The target was a helix-turn-helix protein from Acidaminococcaceae.

Target sequence: MKLNYKHLGRRIREERIRAGVSQARLAEMTDSSPQYISHIENARKKASLGLIVRIANALEISVDQLLSESLTGSSYPGDAELSRLLSGCSNYERRVILDSAKALRSILEENGWMVLADKE

Starting binder sequence: MSKKEKKIDKNMEKFGKILKKLEKEVKKIGKEFGLSPDESYRLGRQLQDKVMKKVLSGDYPTEKSIKKAEKLMKKLLKKLRKELKKEKQ

The two are predicted to dock like this:
Amino acid sequence: MKLNYKHLGRRIREERIRAGVSQARLAEMTDSSPQYISHIENARKKASLGLIVRIANALEISVDQLLSESLTGSSYPGDAELSRLLSGCSNYERRVILDSAKALRSILEENGWMVLADKE
Amino acid sequence: MSKKEKKIDKNMEKFGKILKKLEKEVKKIGKEFGLSPDESYRLGRQLQDKVMKKVLSGDYPTEKSIKKAEKLMKKLLKKLRKELKKEKQ
Repeated sequence: MKLNYKHLGRRIREERIRAGVSQARLAEMTDSSPQYISHIENARKKASLGLIVRIANALEISVDQLLSESLTGSSYPGDAELSRLLSGCSNYERRVILDSAKALRSILEENGWMVLADKE
Repeated sequence: MSKKEKKIDKNMEKFGKILKKLEKEVKKIGKEFGLSPDESYRLGRQLQDKVMKKVLSGDYPTEKSIKKAEKLMKKLLKKLRKELKKEKQ
């Protein structure tokens, strides 16, 4: 499993803004500097696990909410593309896409294509 | 904390309240149209992200961007209700 620090930085910025917290305020809450928070958000520095936990606690969210998109970048080559497609979708659009994919998968299973197309 | 930093914090809090209101309204609409709590949560976050992307040009909100965010929130909620109504039919 590989951590994508560009996605992590973006997630931190999004969650900070969603919580109504400035970079300076988050730095105070996490015992760091505003410059360091800015570097983390822009992926100019790699956030340690300890900092990630302190940020999650400060913003009252789970670590999973910070890491959700950062965990998809190192597996099957198409996984990143699918993740990006779905991350930009509304719940309605995602539901339609997922239902269509399920229908297609069922067709493939009925014809045995699922075994031949399976990923390593 | 400087006078400028306190103003930034105040505007950031106001912007956060708009995003929180958006989340609450999406949960209400989602419940009305039979969406699961997870679907409503993810939709709320997607709309919040859209507001942030559309109205923030810098690192923090201004009073102008706060007004734009409120207008965009109302527009997005109206569109969401319209889209869910079409899906139900």

Every structure and binding outcome described here was predicted by computation rather than measured.

The first mutant combined S40Q, R45Q and M52H in the binder's second helix. S40 had no lasting target contact, R45 formed a salt bridge with the target's E15 near its R11 and R18, and M52 lay against its E14 and I17. In simulations, this mutant bound far less favorably than the running best, then the starting design. No reliable binding position emerged. Losing a salt bridge and a greasy side chain together may have been costly, but no single replacement could be blamed.

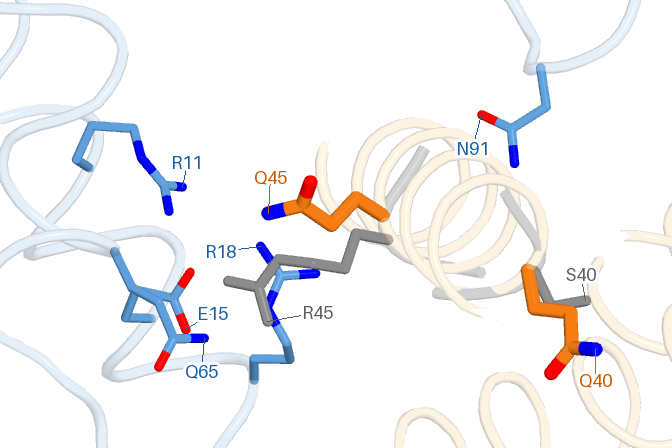
R45Q and S40Q on the earlier pose near target R11, E15, R18 and Q65, with old side chains gray, new ones orange and target residues blue. The close-ups each come from a single predicted structure, whose polar contacts are dashed; the text counts only contacts that most of the models share.

Next came D9N, L43Y and Q48W. Binder D9 had hydrogen-bonded to target S22, L43 had no persistent contact, and Q48 both rested on and hydrogen-bonded to target R18. These replacements produced much weaker predicted binding. The complex could not be modelled with confidence; one possibility was that tryptophan could not reproduce glutamine's polar fit against R18.

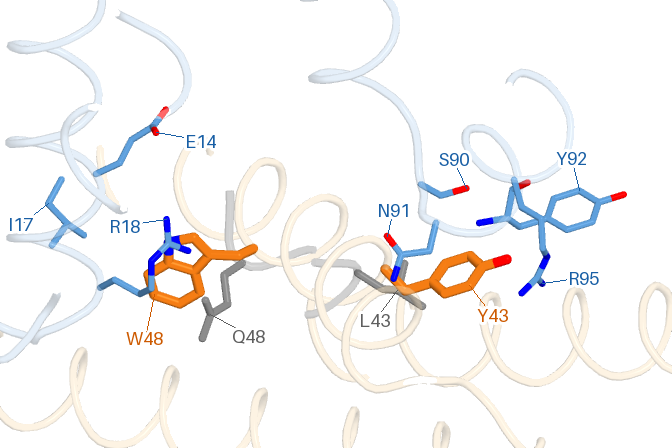
Q48W and L43Y on the earlier pose, with target E14, I17, R18 and Y92.

Y60D changed a binder loop residue that had made no steady contact with the target. The prediction was that it strengthened binding greatly, and it became the running best. D60 made no steady contact either, but the binder shifted, bringing its E5 against target A24 and its D9 into a salt bridge with target R25. The benefit therefore seemed indirect, perhaps arising from a changed loop shape or from added negative charge facing an arginine-rich surface.

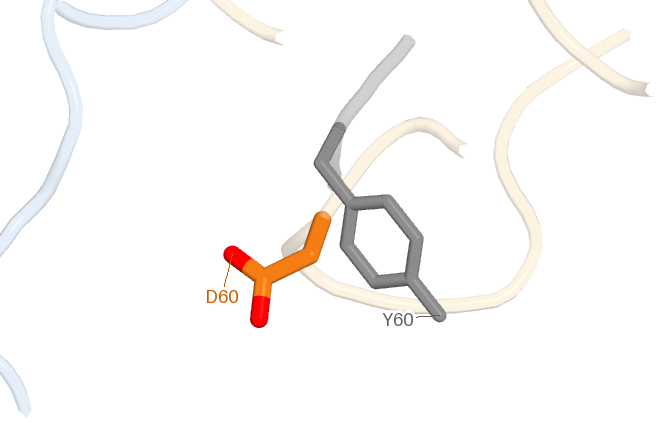
Y60D, with no target residue close enough to be drawn.

L56V shortened a binder loop residue that had rested on target I17. With it applied, predicted binding was reduced. Valine only grazed target R13 and I17. The binder moved, and although its M52 reached target R18, its L19 left I17 and the new contacts of E5 and D9 disappeared. In this setting, the shorter side chain apparently could not hold the same arrangement.

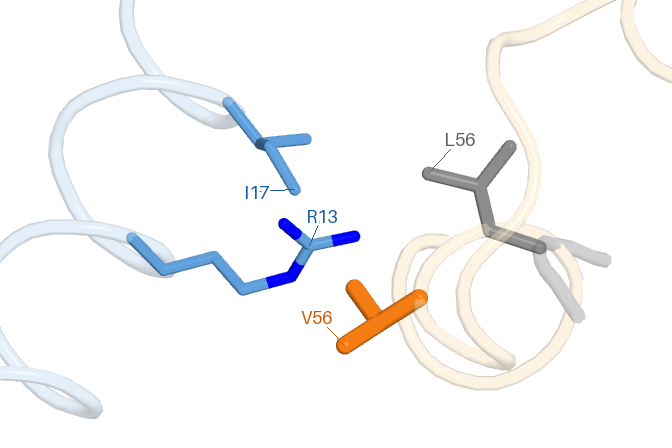
L56V beside target R13 and I17, with the old binder laid onto the new pose.

F15G, D49E and D59K were tried together. Binder F15 had lain against target I17, D49 formed a salt bridge with target R18 close to the like-charged E14, and D59 brushed target R13. The target was predicted to find this mutant a far looser partner, and no dependable arrangement was found. Glycine removed a hydrophobic ring and tends to destabilize helices, while lysine put positive charge near an arginine; either could have contributed.

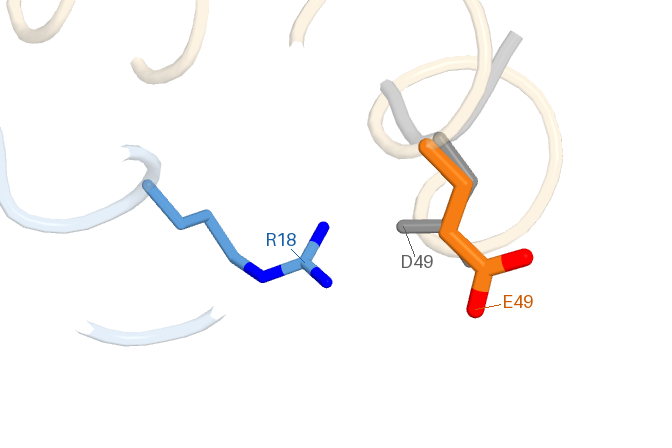
D49E on the earlier pose, beside target R18.

Another mutant carried L19Y, D49Q and G58D. Binder L19 had touched target I17, D49 paired with target R18, and the backbone of G58 hydrogen-bonded to target R13. On this prediction, the replacements made binding much weaker. The binder's placement was uncertain, so crowding by tyrosine, loss of the charge pair and strain in a loop deprived of glycine all remained possible explanations.

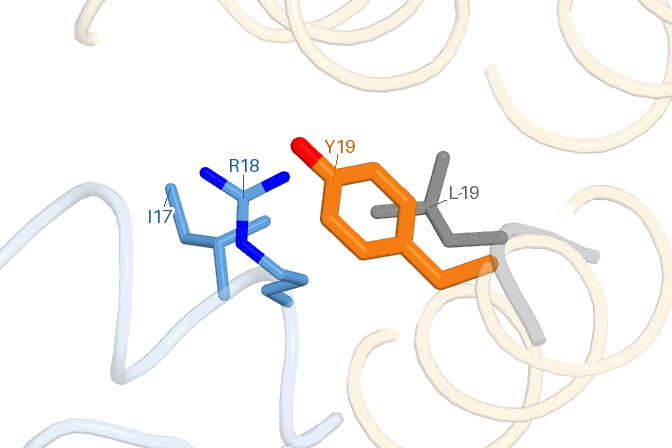
L19Y on the earlier pose, near target I17 and R18.

D9E, R45I and Q48Y altered three polar binder residues. D9 had engaged target S22 and R25, R45 bridged to target E15 while leaning on R18, and Q48 hydrogen-bonded to that same arginine. In simulations, the mutant bound far less favorably than the running best and settled into no trustworthy position. Isoleucine could not form a salt bridge, and tyrosine may have been too bulky beside R18, though their effects were not separated.

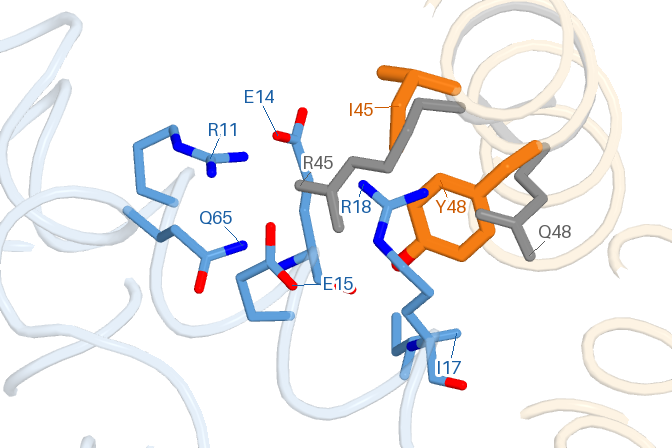
R45I and Q48Y on the earlier pose, with target R11, E15, R18 and Q65.

D9E, R45K and D59E kept every charge while changing the side chains that reached target S22 and R25, E15 and R18, and R13, respectively. The computed result was much weaker binding. Binder E9 kept the hydrogen bond to S22 but lost R25, K45 stayed against R18 without bridging to E15, and E59 still only skimmed R13. The binder shifted, gaining a salt bridge from its D60 to target R16 but losing its E5 and L19 contacts. Reach and shape seemed to matter as well as charge.

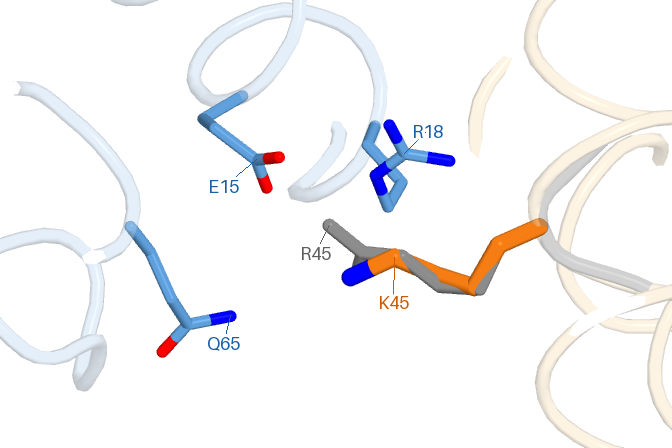
R45K near target E15, R18 and Q65, with the old binder laid onto the new pose.

D49S removed the binder carboxylate that had paired with target R18 beside E14. The prediction was that it weakened binding. Serine scarcely reached either residue, and the binder moved, losing its hold on target A24 and its salt bridge with R25. Here, relief from repulsion by E14 apparently did not cover those losses.

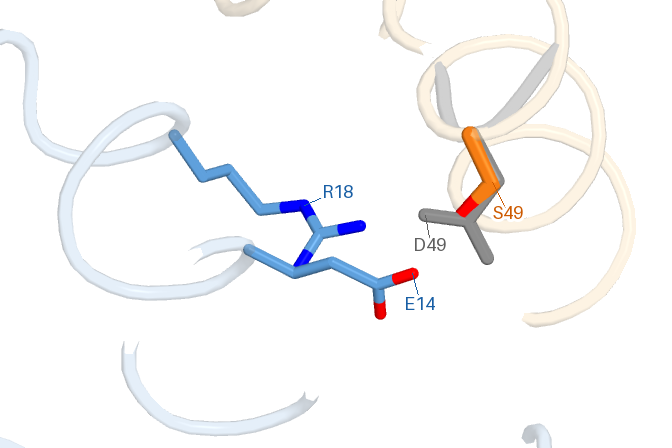
D49S near target E14 and R18, with the old binder laid onto the new pose.

The next replacements were E5Q, D49E and K53R. Binder E5 had touched target A24, D49 bridged to target R18, and K53 had no regular partner. With these applied, predicted binding was greatly reduced. In a shifted complex, Q5 hydrogen-bonded to target S22, E49 paired with target R11, and R53 with target E14 and E69. Both new charged residues also sat near like charges, however, and binder L19 and Q48 lost their packing against I17 and R18. New salt bridges seemed a poor exchange for that fit.

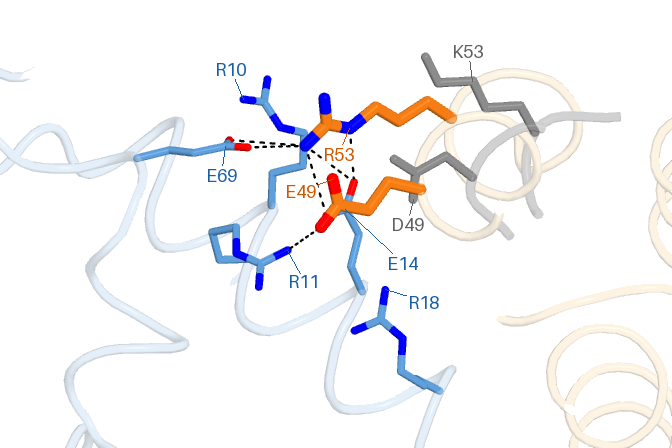
D49E and K53R among target R10, R11, E14, R18 and E69.

M12S trimmed a first-helix binder residue that had spread across target I17, G20, V21 and S22. The target was predicted to find it an essentially unchanged partner, and it was not kept. Serine still touched V21 and S22. As the binder shifted, its D59 reached target R16 and Q23 and its D60 formed a salt bridge with R16, while the contacts of E5 with A24 and the bridge from D9 to R25 were lost. Gains and losses may have cancelled.

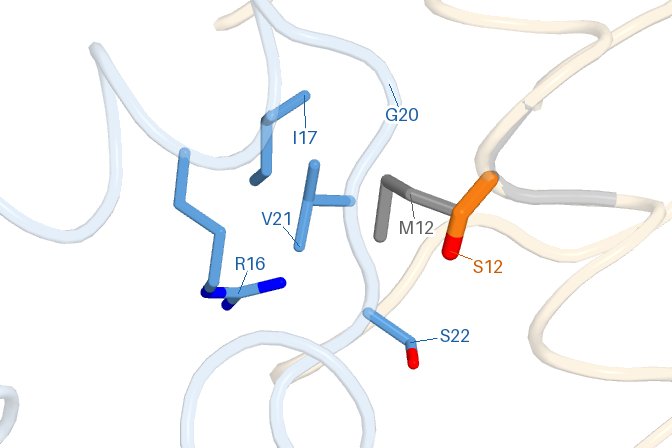
M12S beside target R16, I17, G20, V21 and S22.

M52I put a branched side chain where the binder's methionine had rested on target I17. On this prediction, it made binding much weaker. Isoleucine still touched I17, but the binder moved; its D49 gained a salt bridge with target R11, while its E5 contact, its bridge to R25 and its G58 hydrogen bond to R13 vanished. Hydrophobicity alone seemed insufficient, and methionine's flexibility may have mattered.

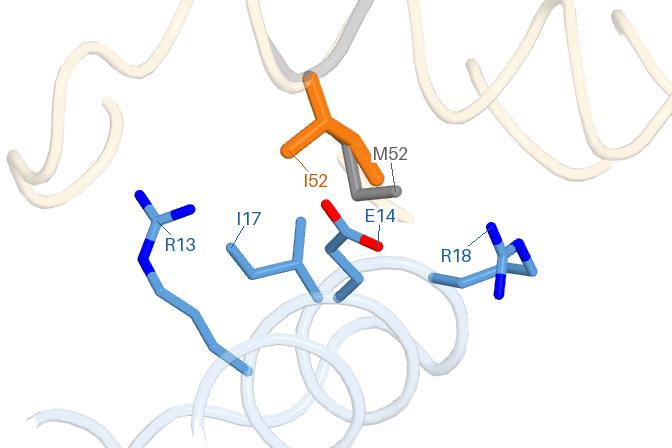
M52I near target R13, E14, I17 and R18, with the old binder laid onto the new pose.

L56D placed a charge where the binder's leucine had met target I17. In simulations, this mutant bound far less favorably than the running best. D56 formed a salt bridge with target R13, and binder D59 reached target R16, Q23 and S38, but the shifted binder lost packing against A24, I17 and R18. Aspartate was probably a poor neighbor for the nonpolar I17, and drew the loop into a different arrangement.

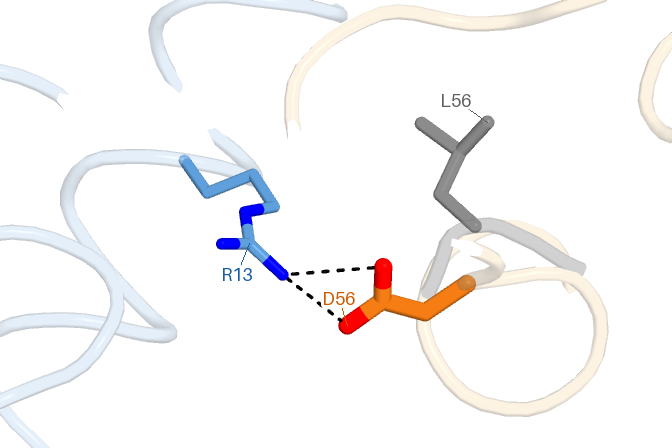
L56D beside target R13, with the old binder laid onto the new pose.

M12S, L43K and L56V were then combined. Binder M12 had covered target I17 and G20 through S22, L43 had no stable contact, and L56 lay on I17. Together they produced tighter predicted binding, and all were carried into the new running best. S12 touched V21 and S22, V56 made a backbone hydrogen bond to target R13, and K43 had no steady partner. Binder M52 gained target R18 and D59 gained R16 and Q23, though L19 left I17. Alone, M12S had been neutral and L56V unfavorable, so the gain may have come from their combination, from L43K, which was never tested alone, or from both.

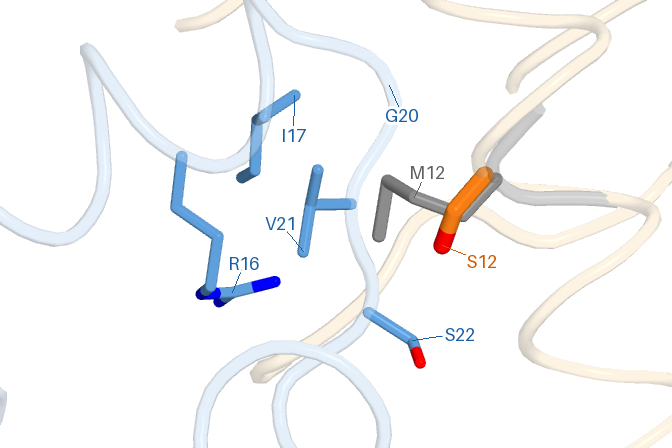
M12S in the combined mutant, with target R16, I17, G20, V21 and S22.

M1W, I8N and D9R changed the binder's N-terminal end. M1 had rested on target A24 and R25, I8 grazed target S22, and D9 bonded to S22 and R25. The prediction was that they left binding about unchanged, and the running best stood. W1 made only glancing contact with target E28, N8 still grazed S22, and R9 formed a salt bridge with E28 while lying against the like-charged R25. This edge of the target offered both charges, which may explain why a reversal was tolerated.

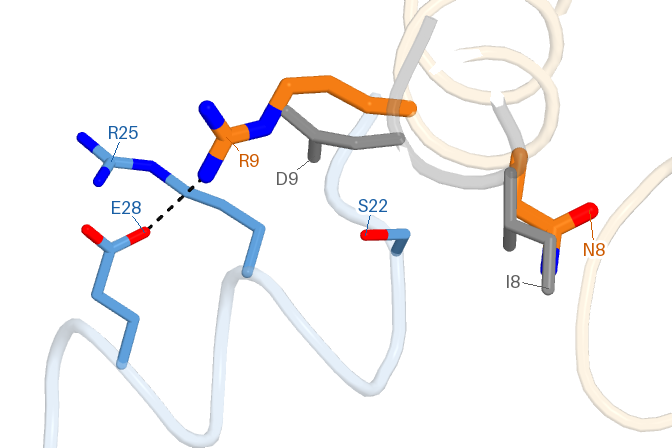
D9R and I8N near target S22, R25 and E28.

G16L, Q48D and M52W followed. Binder G16 had sat just within reach of target I17, R18 and G20, Q48 hydrogen-bonded to R18, and M52 lay across target E14, I17 and R18. With these applied, predicted binding was greatly reduced, and no credible complex emerged. Larger side chains at 16 and 52 may have crowded the target, while the shorter aspartate may have missed R18.

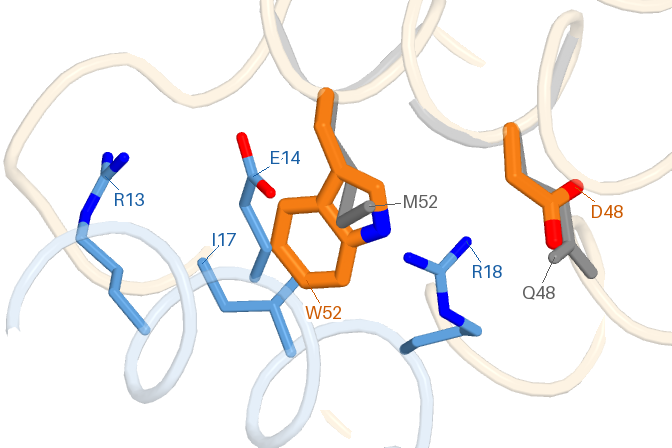
M52W and Q48D on the earlier pose, with target R13, E14, I17 and R18.

D49S was tried again on the current running best, where the aspartate still paired with target R18 near E14. The target was predicted to find this mutant a similar partner, and it was not adopted. Serine again hardly reached either residue, and the contacts of binder E5 and D9 with A24 and R25 were lost. This time, however, binder L19 regained target I17 and D59 made a backbone hydrogen bond to target R13, which may have compensated. The cost of a replacement evidently depended on the surrounding design.

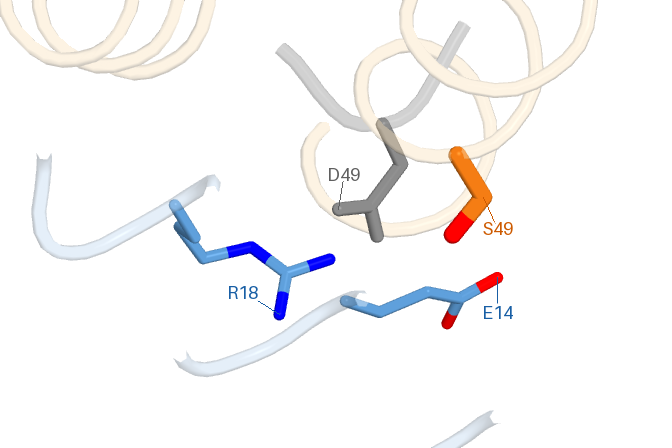
D49S beside target E14 and R18.

D49W put a large ring in place of that same partner of target R18. On this prediction, it made binding much weaker. Tryptophan lay against target E14 and hydrogen-bonded to it, and binder D60 gained target Q23, but the R18 salt bridge went, as did the contacts of E5 and D9 with A24 and R25. Since serine had lost these too at no clear cost, bulk was a plausible culprit.

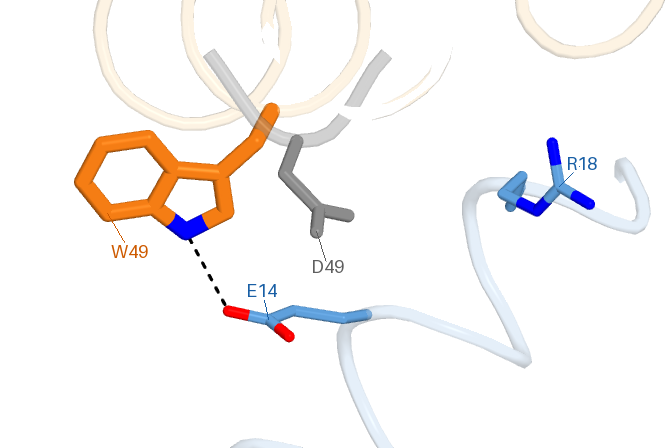
D49W beside target E14 and R18.

I8S, D9L and G16W all fell in the binder's first helix. I8 had brushed target S22, D9 bonded to S22 and R25, and G16 lay close to target I17, R18 and G20. In simulations, the mutant bound far less favorably than the running best, and its position could not be established. Leucine could not make the polar bonds of D9, and tryptophan probably lacked room at 16, though neither was tested alone.

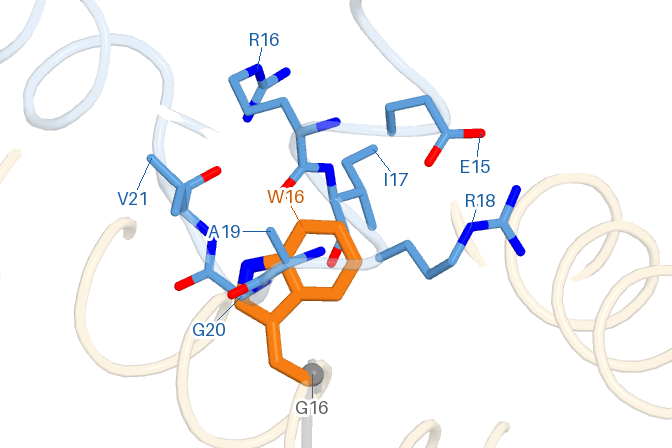
G16W on the earlier pose, beside target E15 through V21.

The best design overall carried M12S, L43K, L56V and Y60D. It was predicted to bind far better than the starting design, with a confidently modelled interface.

Final binder sequence: MSKKEKKIDKNSEKFGKILKKLEKEVKKIGKEFGLSPDESYRKGRQLQDKVMKKVVSGDDPTEKSIKKAEKLMKKLLKKLRKELKKEKQ

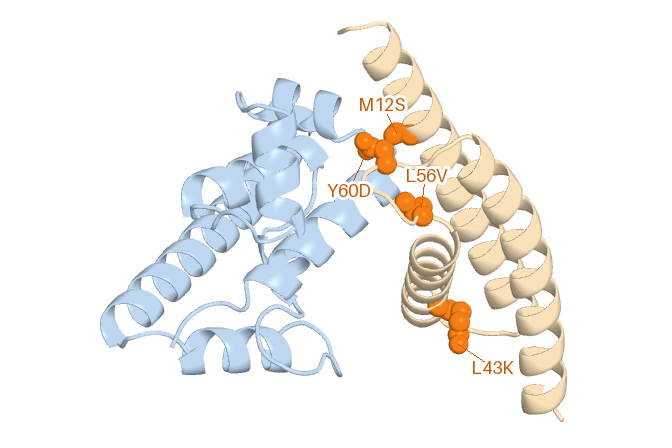
The whole final complex, with the target pale blue, the binder pale orange and side chains that differ from the start as orange spheres.

Taken together, the predictions favored a nonpolar cover for target I17 and R18, supplied by binder F15, L19, M52 and P61, with flexible methionine preferred to isoleucine at 52. Around it they favored polar side chains of the right reach: Q48 and D49 for target R18, and R45 for target E15. The support for 15, 19, 45 and 48 came from contacts and combined mutants only, and serine could stand in at 49 in the final setting.

In the binder's loop, the predictions favored aspartate at 60 and a small nonpolar residue at 56, with valine succeeding only alongside M12S and L43K. In the final model, binder V56 and G58 made backbone hydrogen bonds to target R13, while D59 and D60 engaged R16 and Q23, with D59 also reaching S38. Serine sufficed at binder position 12, and the end facing target A24 and R25 tolerated some change.

The predictions argued against negative charge at 56, bulk at 49, branching at 52 and, less certainly, large side chains at 16 and 48. Above all, they disfavored gaining new salt bridges at the expense of the fit around target I17 and R18.